# Fitting a nanobody to a surface of rings and charges

Aromatic rings bury well against other nonpolar groups, while charged side chains need either water or a suitable partner. A site on an HD domain-containing protein from Mucilaginibacter puts both kinds close together, along helices and the loop between them. How should a nanobody cover such a mixed surface?

Nothing here rests on binding measurements: every structure and every effect is a prediction.

Target sequence: MSKAALLRDAETYVTQLLSSQLSADMHFHNMVHTRRVVAATKDIVAHSPISKSDARIVEIAAWFHDTGYCYAYAGHEDSSIAIAATFLTQQGMDEGFINKVTGCIRATQMPQNPQNLLEQILCDADLYHLSVPEYTERSALLRREWAIRLKKAYTDREWTQSNISLLTHHTYFTNYGKTVLQKRKLDNIDALLANFPK

Starting nanobody: QVQLQESGGGSVQAGGSLTLSCAASGYTFSRYAMGWFRQAPGKENEGVAAIDQQFGDTTYADSVKGRFTISRDNAKDTVYLRMNSLKPEDTAIYYCASDKYMPSLNPNYDYWGQGTQVTVSS

Backbone model:
């Protein structure tokens, strides 16, 4: 199977899975988010010293990284890993390839603990939204999702304080993340501090 | 099996100090936010202090700010509540709680301990 065919099949599979199995209550972790993480992965890959073969591994991992939300909210990464491994086995991929993909997915579990560049790329892509001007909108979607799916309500002050803490202490792992995305994230930190609830 | 076990409660005179400990087991402690809650007789469960899992950032109820300190030791899977300048109003059963998502003074946490009694006499 060609490398282009594998990525196309992964996109088709994940799109069908999320459209048929993902709850409508998934306001943040949905198909839009998955496509954004895939796009972010491509952006970071384009500025990283990795082979085209390795770029494909992390792009496949990006497609599958949140598929586990179809079956479990807490611990979704383990379900995502299982779904990805099953798909790749059916596509005839060897254990070494599958382990690299699933390793990337596992590394996105919070707190992130990537052990290599591929894992670092997906970790940075998964938190790419910390650096975009739409951050406040994305944060509001996650807050709404948690209220519905987890029954966890927070005050505006608690939510904003947690977001400031996350953005302030978070550091991107890749060189592109540290030099480009980190600077953009500072704008979001400034906005959160300026609008901190009393 | 997730378990949270408080210790260090007891009786103390007003103005005194106590340190509570909560030992966690059965899960990856470092991935969870921790909180201390209390329930006085005839009162609702009230959030006292919370600490996040990754950065050690803390939140306190207004009634305990400056007197109580939450801390955690991820190497020992333990969270602490150091309570200074204790008042009779601090008399309550104190519970530790653990949450996968974020610290809060809202008692909507995933796991709860059995509680330890703190009694502050005048």
């Amino acid at each position: 199977m060609s490398k282009a065919a594998l990525l196309r099949d992964a996109e088709t599979y994940v799109t069908q899975l999320l459209s048929s199995q993902l709850s409508a209550d998934m306001h943040f972790h949905n198909m839009v988010h998955t496509r954004r993480v895939v796009a972010a992965t491509k952006d970071i890959v384009a500025h990283s010293p990795i082979s085209k073969s390795d770029a494909r591994i992390v792009e496949i991992a990006a497609w599958f990284h949140d598929t586990g939300y179809c079956y479990a909210y807490a611990g979704h990464e383990d379900s995502s890993i299982a779904i990805a491994a099953t798909f790749l086995t059916q596509q005839g991929m060897d254990e070494g390839f599958i382990n690299k993909v699933t390793g990337c997915i596992r590394a996105t579990q919070m707190p992130q603990n990537p052990q290599n560049l591929l894992e670092q790329i997906l970790c940075d892509a998964d938190l790419y939204h910390l650096s975009v001007p739409e951050y406040t909108e994305r944060s509001a979607l996650l807050r709404r999702e948690w209220a519905i799916r987890l029954k966890k309500a927070y005050t505006d002050r608690e939510w904003t304080q947690s977001n400031i803490s996350l953005l302030t202490h978070h550091t991107y792992f890749t060189n592109y993340g540290k030099t480009v995305l980190q600077k953009r994230k500072l704008d979001n930190i400034d906005a959160l501090l300026a609008n901190f609830p009393k | 099996q997730v378990q949270l076990q408080e210790s260090g409660g007891g009786s103390v005179q007003a103005g005194g100090s106590l340190t509570l400990s909560c030992a966690a087991s059965g899960y990856t402690f470092s991935r969870y936010a921790m909180g201390w809650f209390r329930q006085a007789p005839g009162k609702e469960n009230e959030g006292v202090a919370a600490i996040d899992q990754q950065f050690g950032d803390t939140t306190y109820a207004d009634s305990v700010k400056g007197r109580f300190t939450i801390s955690r030791d991820n190497a020992k899977d333990t969270v602490y509540l150091r309570m200074n300048s204790l008042k009779p109003e601090d008399t309550a059963i104190y519970y530790c709680a653990s949450d996968k998502y974020m610290p809060s003074l809202n008692p909507n946490y995933d796991y709860w301990g059995q509680g330890t009694q703190v009694t502050v006499s005048s």

Numbering runs sequentially along each chain, without an antibody numbering scheme. The starting design, our first lead, meets the target mainly through its CDR3 loop, with help from CDR1 and CDR2. Each mutant is built on the current lead and compared with it.

## CDR3 and the aromatic patch

Think of M102F, in CDR3, as a predicted upgrade to binding. The binder's Met102 lies against the target's Trp146, Tyr154, Trp159 and Ser162. Phenylalanine keeps those neighbours, reaches Asn163 and adds a backbone hydrogen bond to Tyr154. A flat, rigid ring probably fills this aromatic pocket better than a flexible chain, enough to outweigh lost contacts with the target's Tyr73, Gln109 and Pro111. This mutant becomes the current lead.

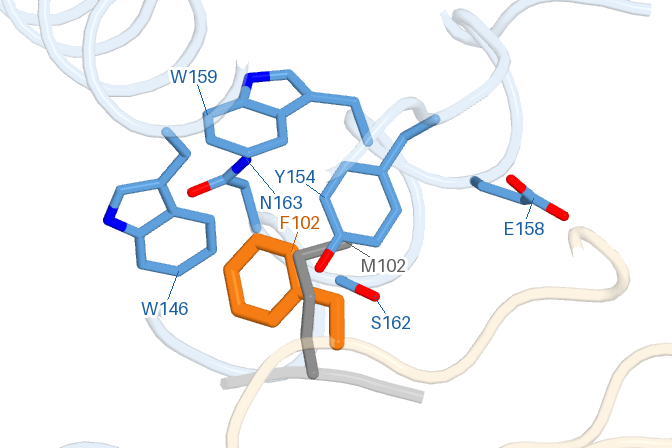
M102F beside the target's Trp146, Tyr154, Trp159 and Asn163, with the old side chain gray, the new one orange and target residues blue. Here and below, any dashes link polar atoms that lie close in one sampled model; the discussion ignores those that don't recur across predictions.

The CDR3 pair Y101F and F102L appears detrimental to predicted binding. The binder's Tyr101 rests on the target's Trp146, Leu150 and Lys152, and without its hydroxyl it loses the lysine. Leu102 stays in the pocket but falls short of Asn163. Either loss could matter, and this mutant cannot separate them.

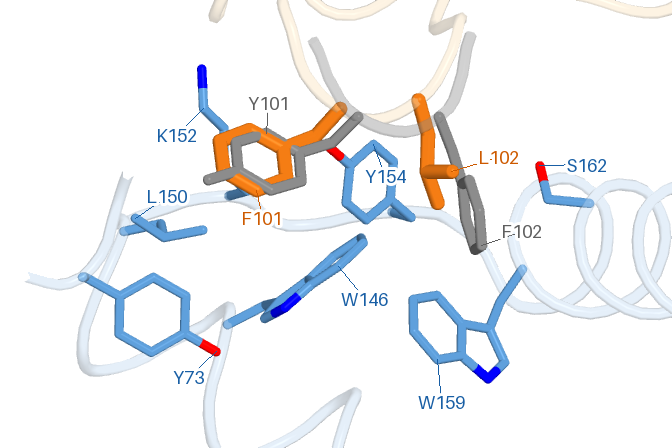
Y101F and F102L with the target's Trp146, Leu150, Lys152, Tyr154 and Trp159.

Should the binder carry Y101G, its affinity is expected to fall sharply. Glycine removes the ring that covers the target's Trp146, Leu150 and Lys152, and no reliable bound arrangement emerges. Lost packing and a floppier CDR3 are both plausible causes.

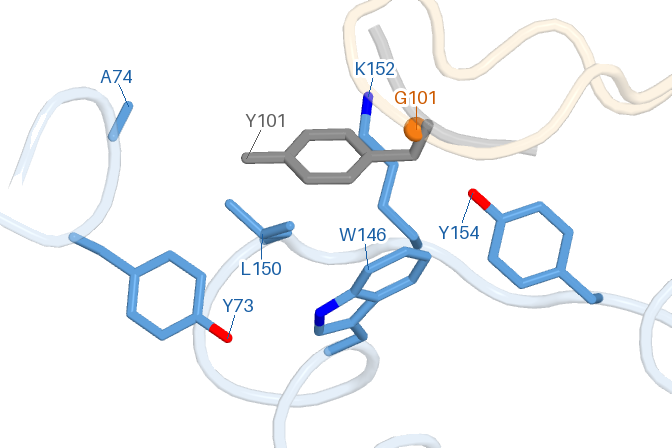
Y101G near the target's Trp146, Leu150 and Lys152.

Think of F55V in CDR2, together with F102L, as a downgrade to modelled binding. The binder's Val55 still touches the target's His169, as Phe55 does, while Leu102 again gives up Asn163. The contacts point toward position 102, though the smaller valine may also contribute.

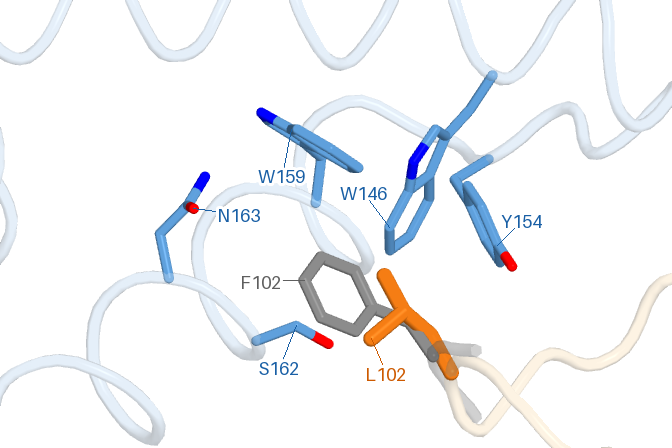
F102L among the target's Trp146, Tyr154, Trp159, Ser162 and Asn163.

## Around the loop from Lys151 to Tyr154

L105D, in CDR3, appears severely detrimental to predicted binding. The binder's Leu105 makes a backbone hydrogen bond to Glu158, on the helix just past this target loop. Aspartate could offer the same backbone, yet the mutant finds no dependable placement. It probably suffers from bringing a negative charge close to the glutamate, and may also miss leucine's nonpolar bulk.

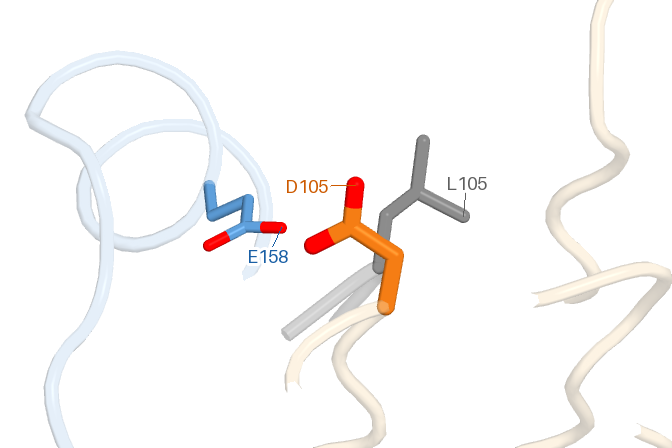
L105D beside the target's Glu158.

Should the binder carry R31Q in CDR1 along with Y101G, its computed affinity drops steeply. The lead's Arg31 leans on the target's Pro111 and its Tyr101 on the aromatic patch, whereas the mutant cannot be placed with confidence. Y101G does this by itself, so we learn little about glutamine at 31.

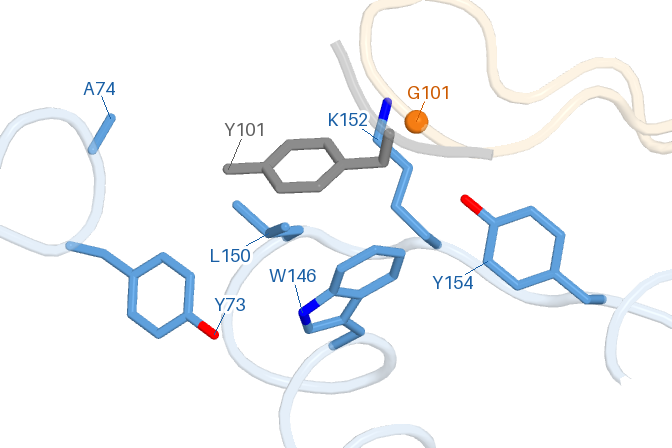
Y101G with the target's Trp146, Leu150, Lys152 and Tyr154.

Think of S104P plus N108D, both in CDR3, as a major predicted downgrade. The binder's Ser104 sits against the target's Tyr154 and hydrogen-bonds to Glu158, while its Asn108 bonds to the Lys151 backbone and, through its own backbone, to Lys152. Proline has no hydroxyl, and aspartate lacks asparagine's side-chain hydrogen bond donor. No convincing complex results, and either change could be responsible.

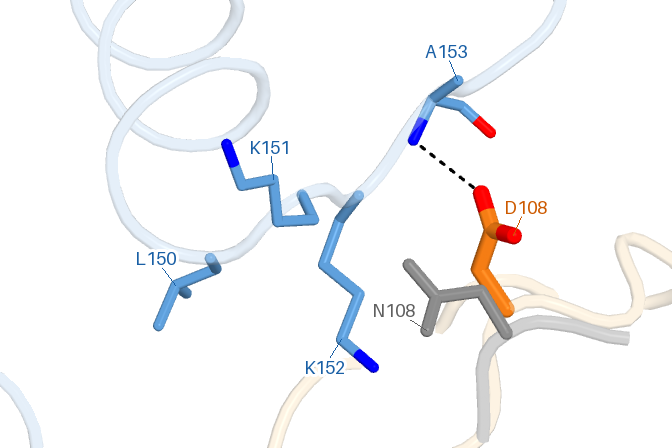
N108D along the target's Leu150, Lys151, Lys152 and Ala153.

Combining F102L with N108G appears detrimental to modelled binding. The binder's Gly108 keeps the backbone bond to the target's Lys152 but loses the bond to Lys151, and Leu102 loses Asn163. Elsewhere, the binder's Arg31 gains a hydrogen bond to Gln109 and its Phe55 picks up Ser165 and Leu166, while its Thr58 loses a backbone bond to Gln161. With so much shifting, glycine's own effect is unclear.

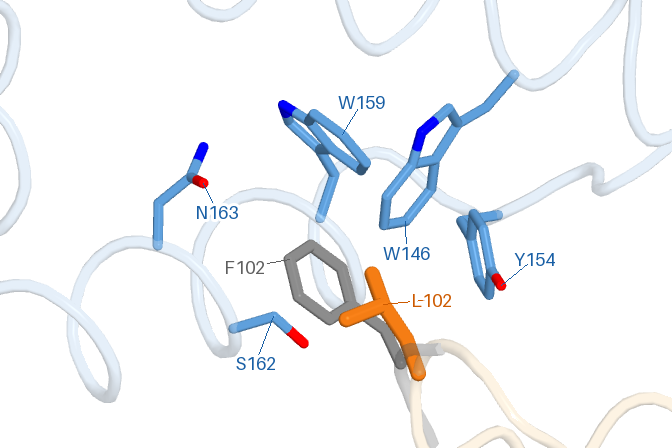
F102L against the target's Trp146, Tyr154, Trp159 and Asn163.

Should the binder carry S104P alone, its predicted affinity plummets. The serine's contacts with the target's Tyr154 and Glu158 give way to an uncertain placement, so proline needs no help from N108D to do the damage. The missing hydroxyl is a likely reason, and proline may also distort CDR3.

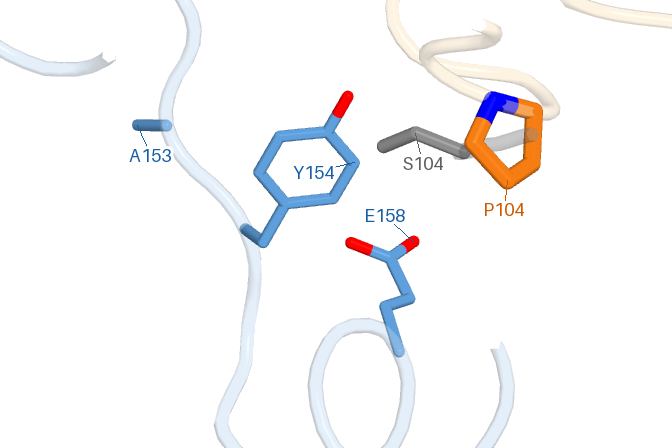
S104P near the target's Ala153, Tyr154 and Glu158.

Think of S104A with N106R, both in CDR3, as a large downgrade to computed binding. Alanine removes the binder's hydroxyl that bonds to the target's Glu158. Arginine puts a long, charged chain where the binder's Asn106 only grazes Ala153 and Glu158. No trustworthy complex emerges, which fits a need for serine at 104, although crowding by arginine could also explain it.

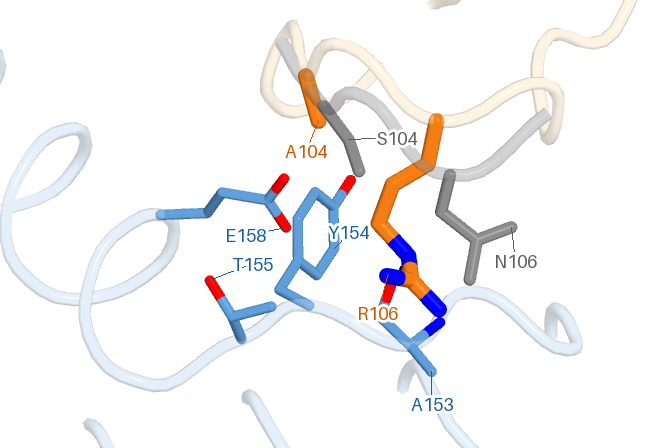
S104A and N106R with the target's Ala153, Tyr154, Thr155 and Glu158.

F29L in CDR1, paired with N108I, appears beneficial to predicted binding. Neither residue at binder position 29 makes lasting contact with the target. Ile108 gives up the hydrogen bond to the target's Lys151, keeps the backbone bond to Lys152, and now nestles against Lys152 and Tyr154. Lysine's stem is hydrocarbon, so it makes a reasonable partner for isoleucine. That packing is the visible explanation, but an indirect effect of Leu29 remains possible. Both mutations pass into the current lead.

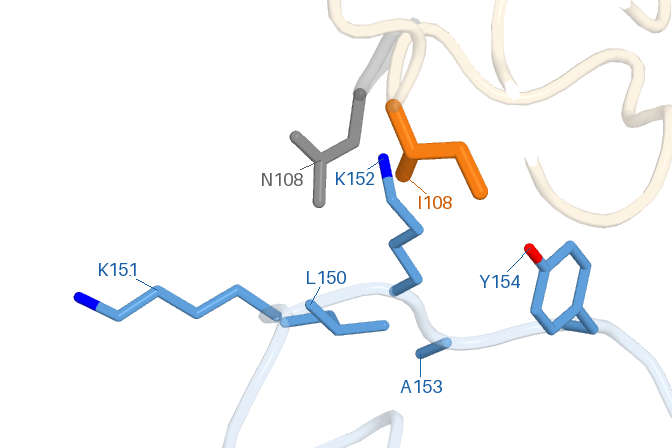
N108I beside the target's Lys151, Lys152 and Tyr154.

## Lys152 and the CDR2 edge

Should the binder carry D52Q in CDR2 and D110Y in CDR3, its affinity is predicted to fall steeply. In the lead, Asp52 hydrogen-bonds to the target's Ser165 and Asp110 forms a salt bridge with Lys152. Glutamine is longer than aspartate and tyrosine cannot supply the charge. The mutant has no well-defined binding position, and the two effects cannot be untangled.

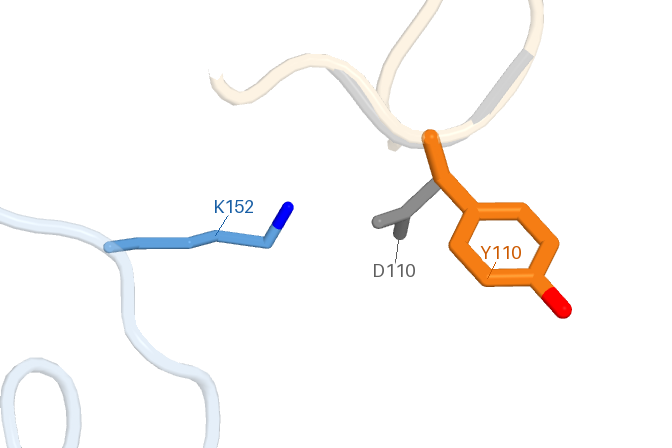
D110Y near the target's Lys152, with the mutant laid onto the earlier design's pose.

Think of D52T plus the CDR3 mutation D99K as a severe predicted downgrade. The binder's Asp99 also pairs with the target's Lys152, so lysine here would turn attraction into repulsion. No credible complex forms in the prediction. Charge reversal is a natural suspect, but this mutant also replaces Asp52, the binder's link to Ser165.

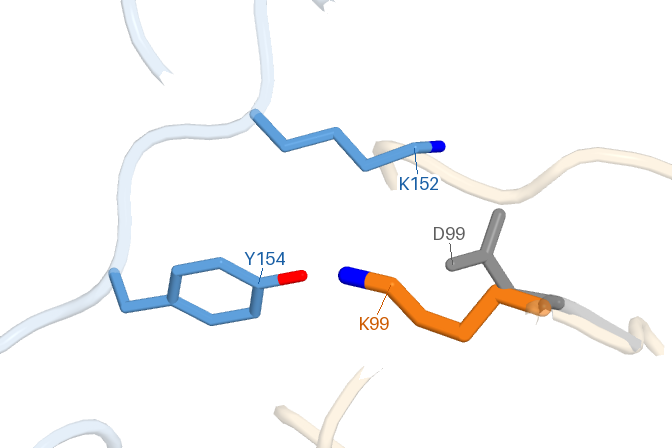
D99K near the target's Lys152 and Tyr154, with the mutant laid onto the earlier design's pose.

## CDR2 and CDR3 along the helix bearing Glu158

The pair F55G and L105G appears highly detrimental to modelled binding. The binder loses the ring that touches the target's His169, along with the side chain of the residue whose backbone holds Glu158. Its placement becomes unreliable. Glycines may loosen both loops as well as remove packing, and neither can be singled out.

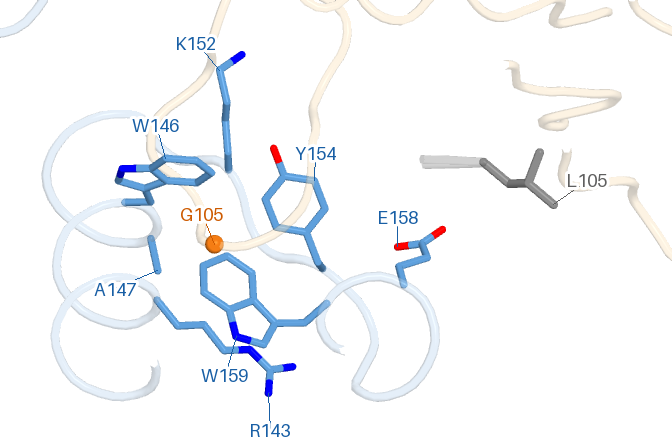
L105G amid the target's Trp146, Tyr154, Glu158 and Trp159, with the mutant laid onto the earlier design's pose.

Should the binder carry F102L by itself, its computed affinity falls. Leucine retains the target's Trp146, Tyr154, Trp159 and Ser162, including the backbone bond to Tyr154, but does not reach Asn163. Being nonpolar seems to be only part of the job, with ring shape and reach also counting. This mutation could account for the setbacks in the earlier pairs containing it, leaving the effects of Y101F, F55V and N108G unsettled.

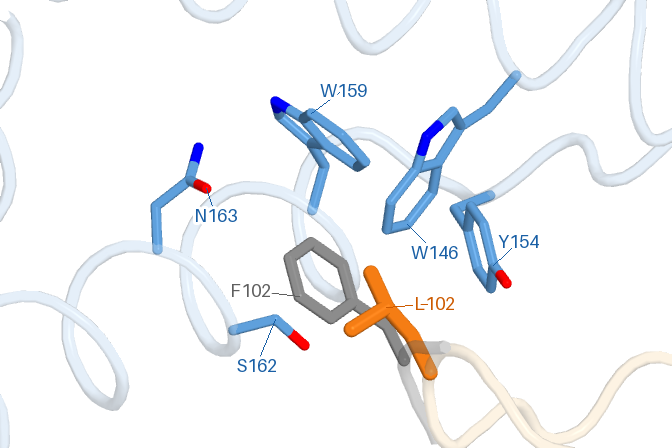
F102L within the target's Trp146, Tyr154, Trp159, Ser162 and Asn163.

Think of F102Y with L105V as a large downgrade to predicted binding. Tyrosine adds a hydroxyl to the binder's ring in the aromatic pocket, where it may lack room or a partner. Valine adds branching next to the backbone that bonds to the target's Glu158. Both are plausible reasons why this mutant cannot be placed reliably, and neither is tested alone.

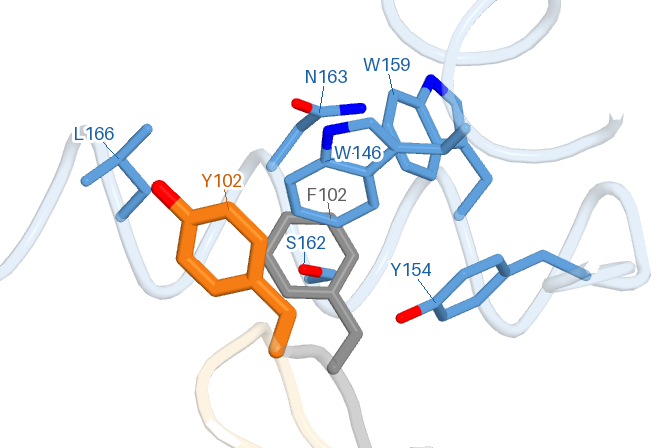
F102Y among the target's Trp146, Tyr154, Trp159, Asn163 and Leu166.

Q53L in CDR2, together with N106S, appears beneficial to predicted binding. Binder position 53 has no persistent target contact before or after. Asn106 brushes the target's Ala153, Thr155 and Glu158, while the smaller serine brushes only Glu158. Meanwhile, the binder's Phe55 extends onto Ser165 and Leu166, and its Asp52 loses the bond to Ser165. CDR2 may be settling differently, but the mutated residues' own contacts do not explain the gain. Both mutations are kept.

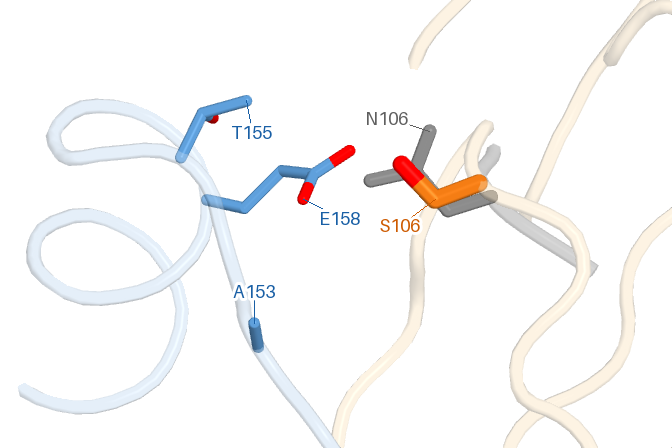
N106S near the target's Ala153, Thr155 and Glu158.

## What the target asks of a binder

The best design overall carries F29L, Q53L, M102F, N106S and N108I. It is predicted to bind far better than the starting nanobody, with a confidently modelled interface.

Final nanobody: QVQLQESGGGSVQAGGSLTLSCAASGYTLSRYAMGWFRQAPGKENEGVAAIDLQFGDTTYADSVKGRFTISRDNAKDTVYLRMNSLKPEDTAIYYCASDKYFPSLSPIYDYWGQGTQVTVSS

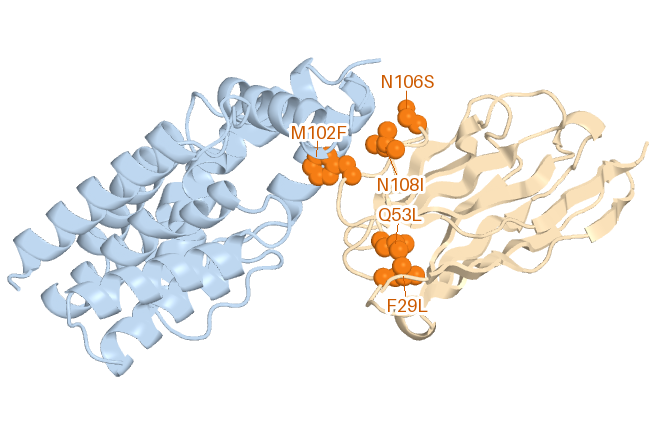
The whole final complex, with the target pale blue, the binder pale orange and side chains that differ from the start shown as orange spheres.

The predictions favor an aromatic centre in CDR3, and single mutations give the firmest evidence for it. Binder position 102 does better with phenylalanine than with methionine or leucine in the pocket lined by the target's Trp146, Tyr154 and Trp159. Position 101 favors keeping its ring over Trp146 and Leu150. Next door, the binder's Ser104 hydroxyl and Leu105 backbone hold the target's Glu158.

Paired mutations give more tentative support to the rest. The favored design surrounds the target's Lys152 with Asp99 and Asp110 for its charge and Ile108 for its stem. At the edges, the binder's Phe55 covers Ser165, Leu166 and His169, its Asp57 bonds to Ser165, and its Arg31 rests on Pro111.

The predictions argue most clearly against glycine at binder position 101, proline at 104 and aspartate at 105, and less strongly against leucine at 102. They also counsel caution about removing or reversing the negative charges that face the target's Lys152.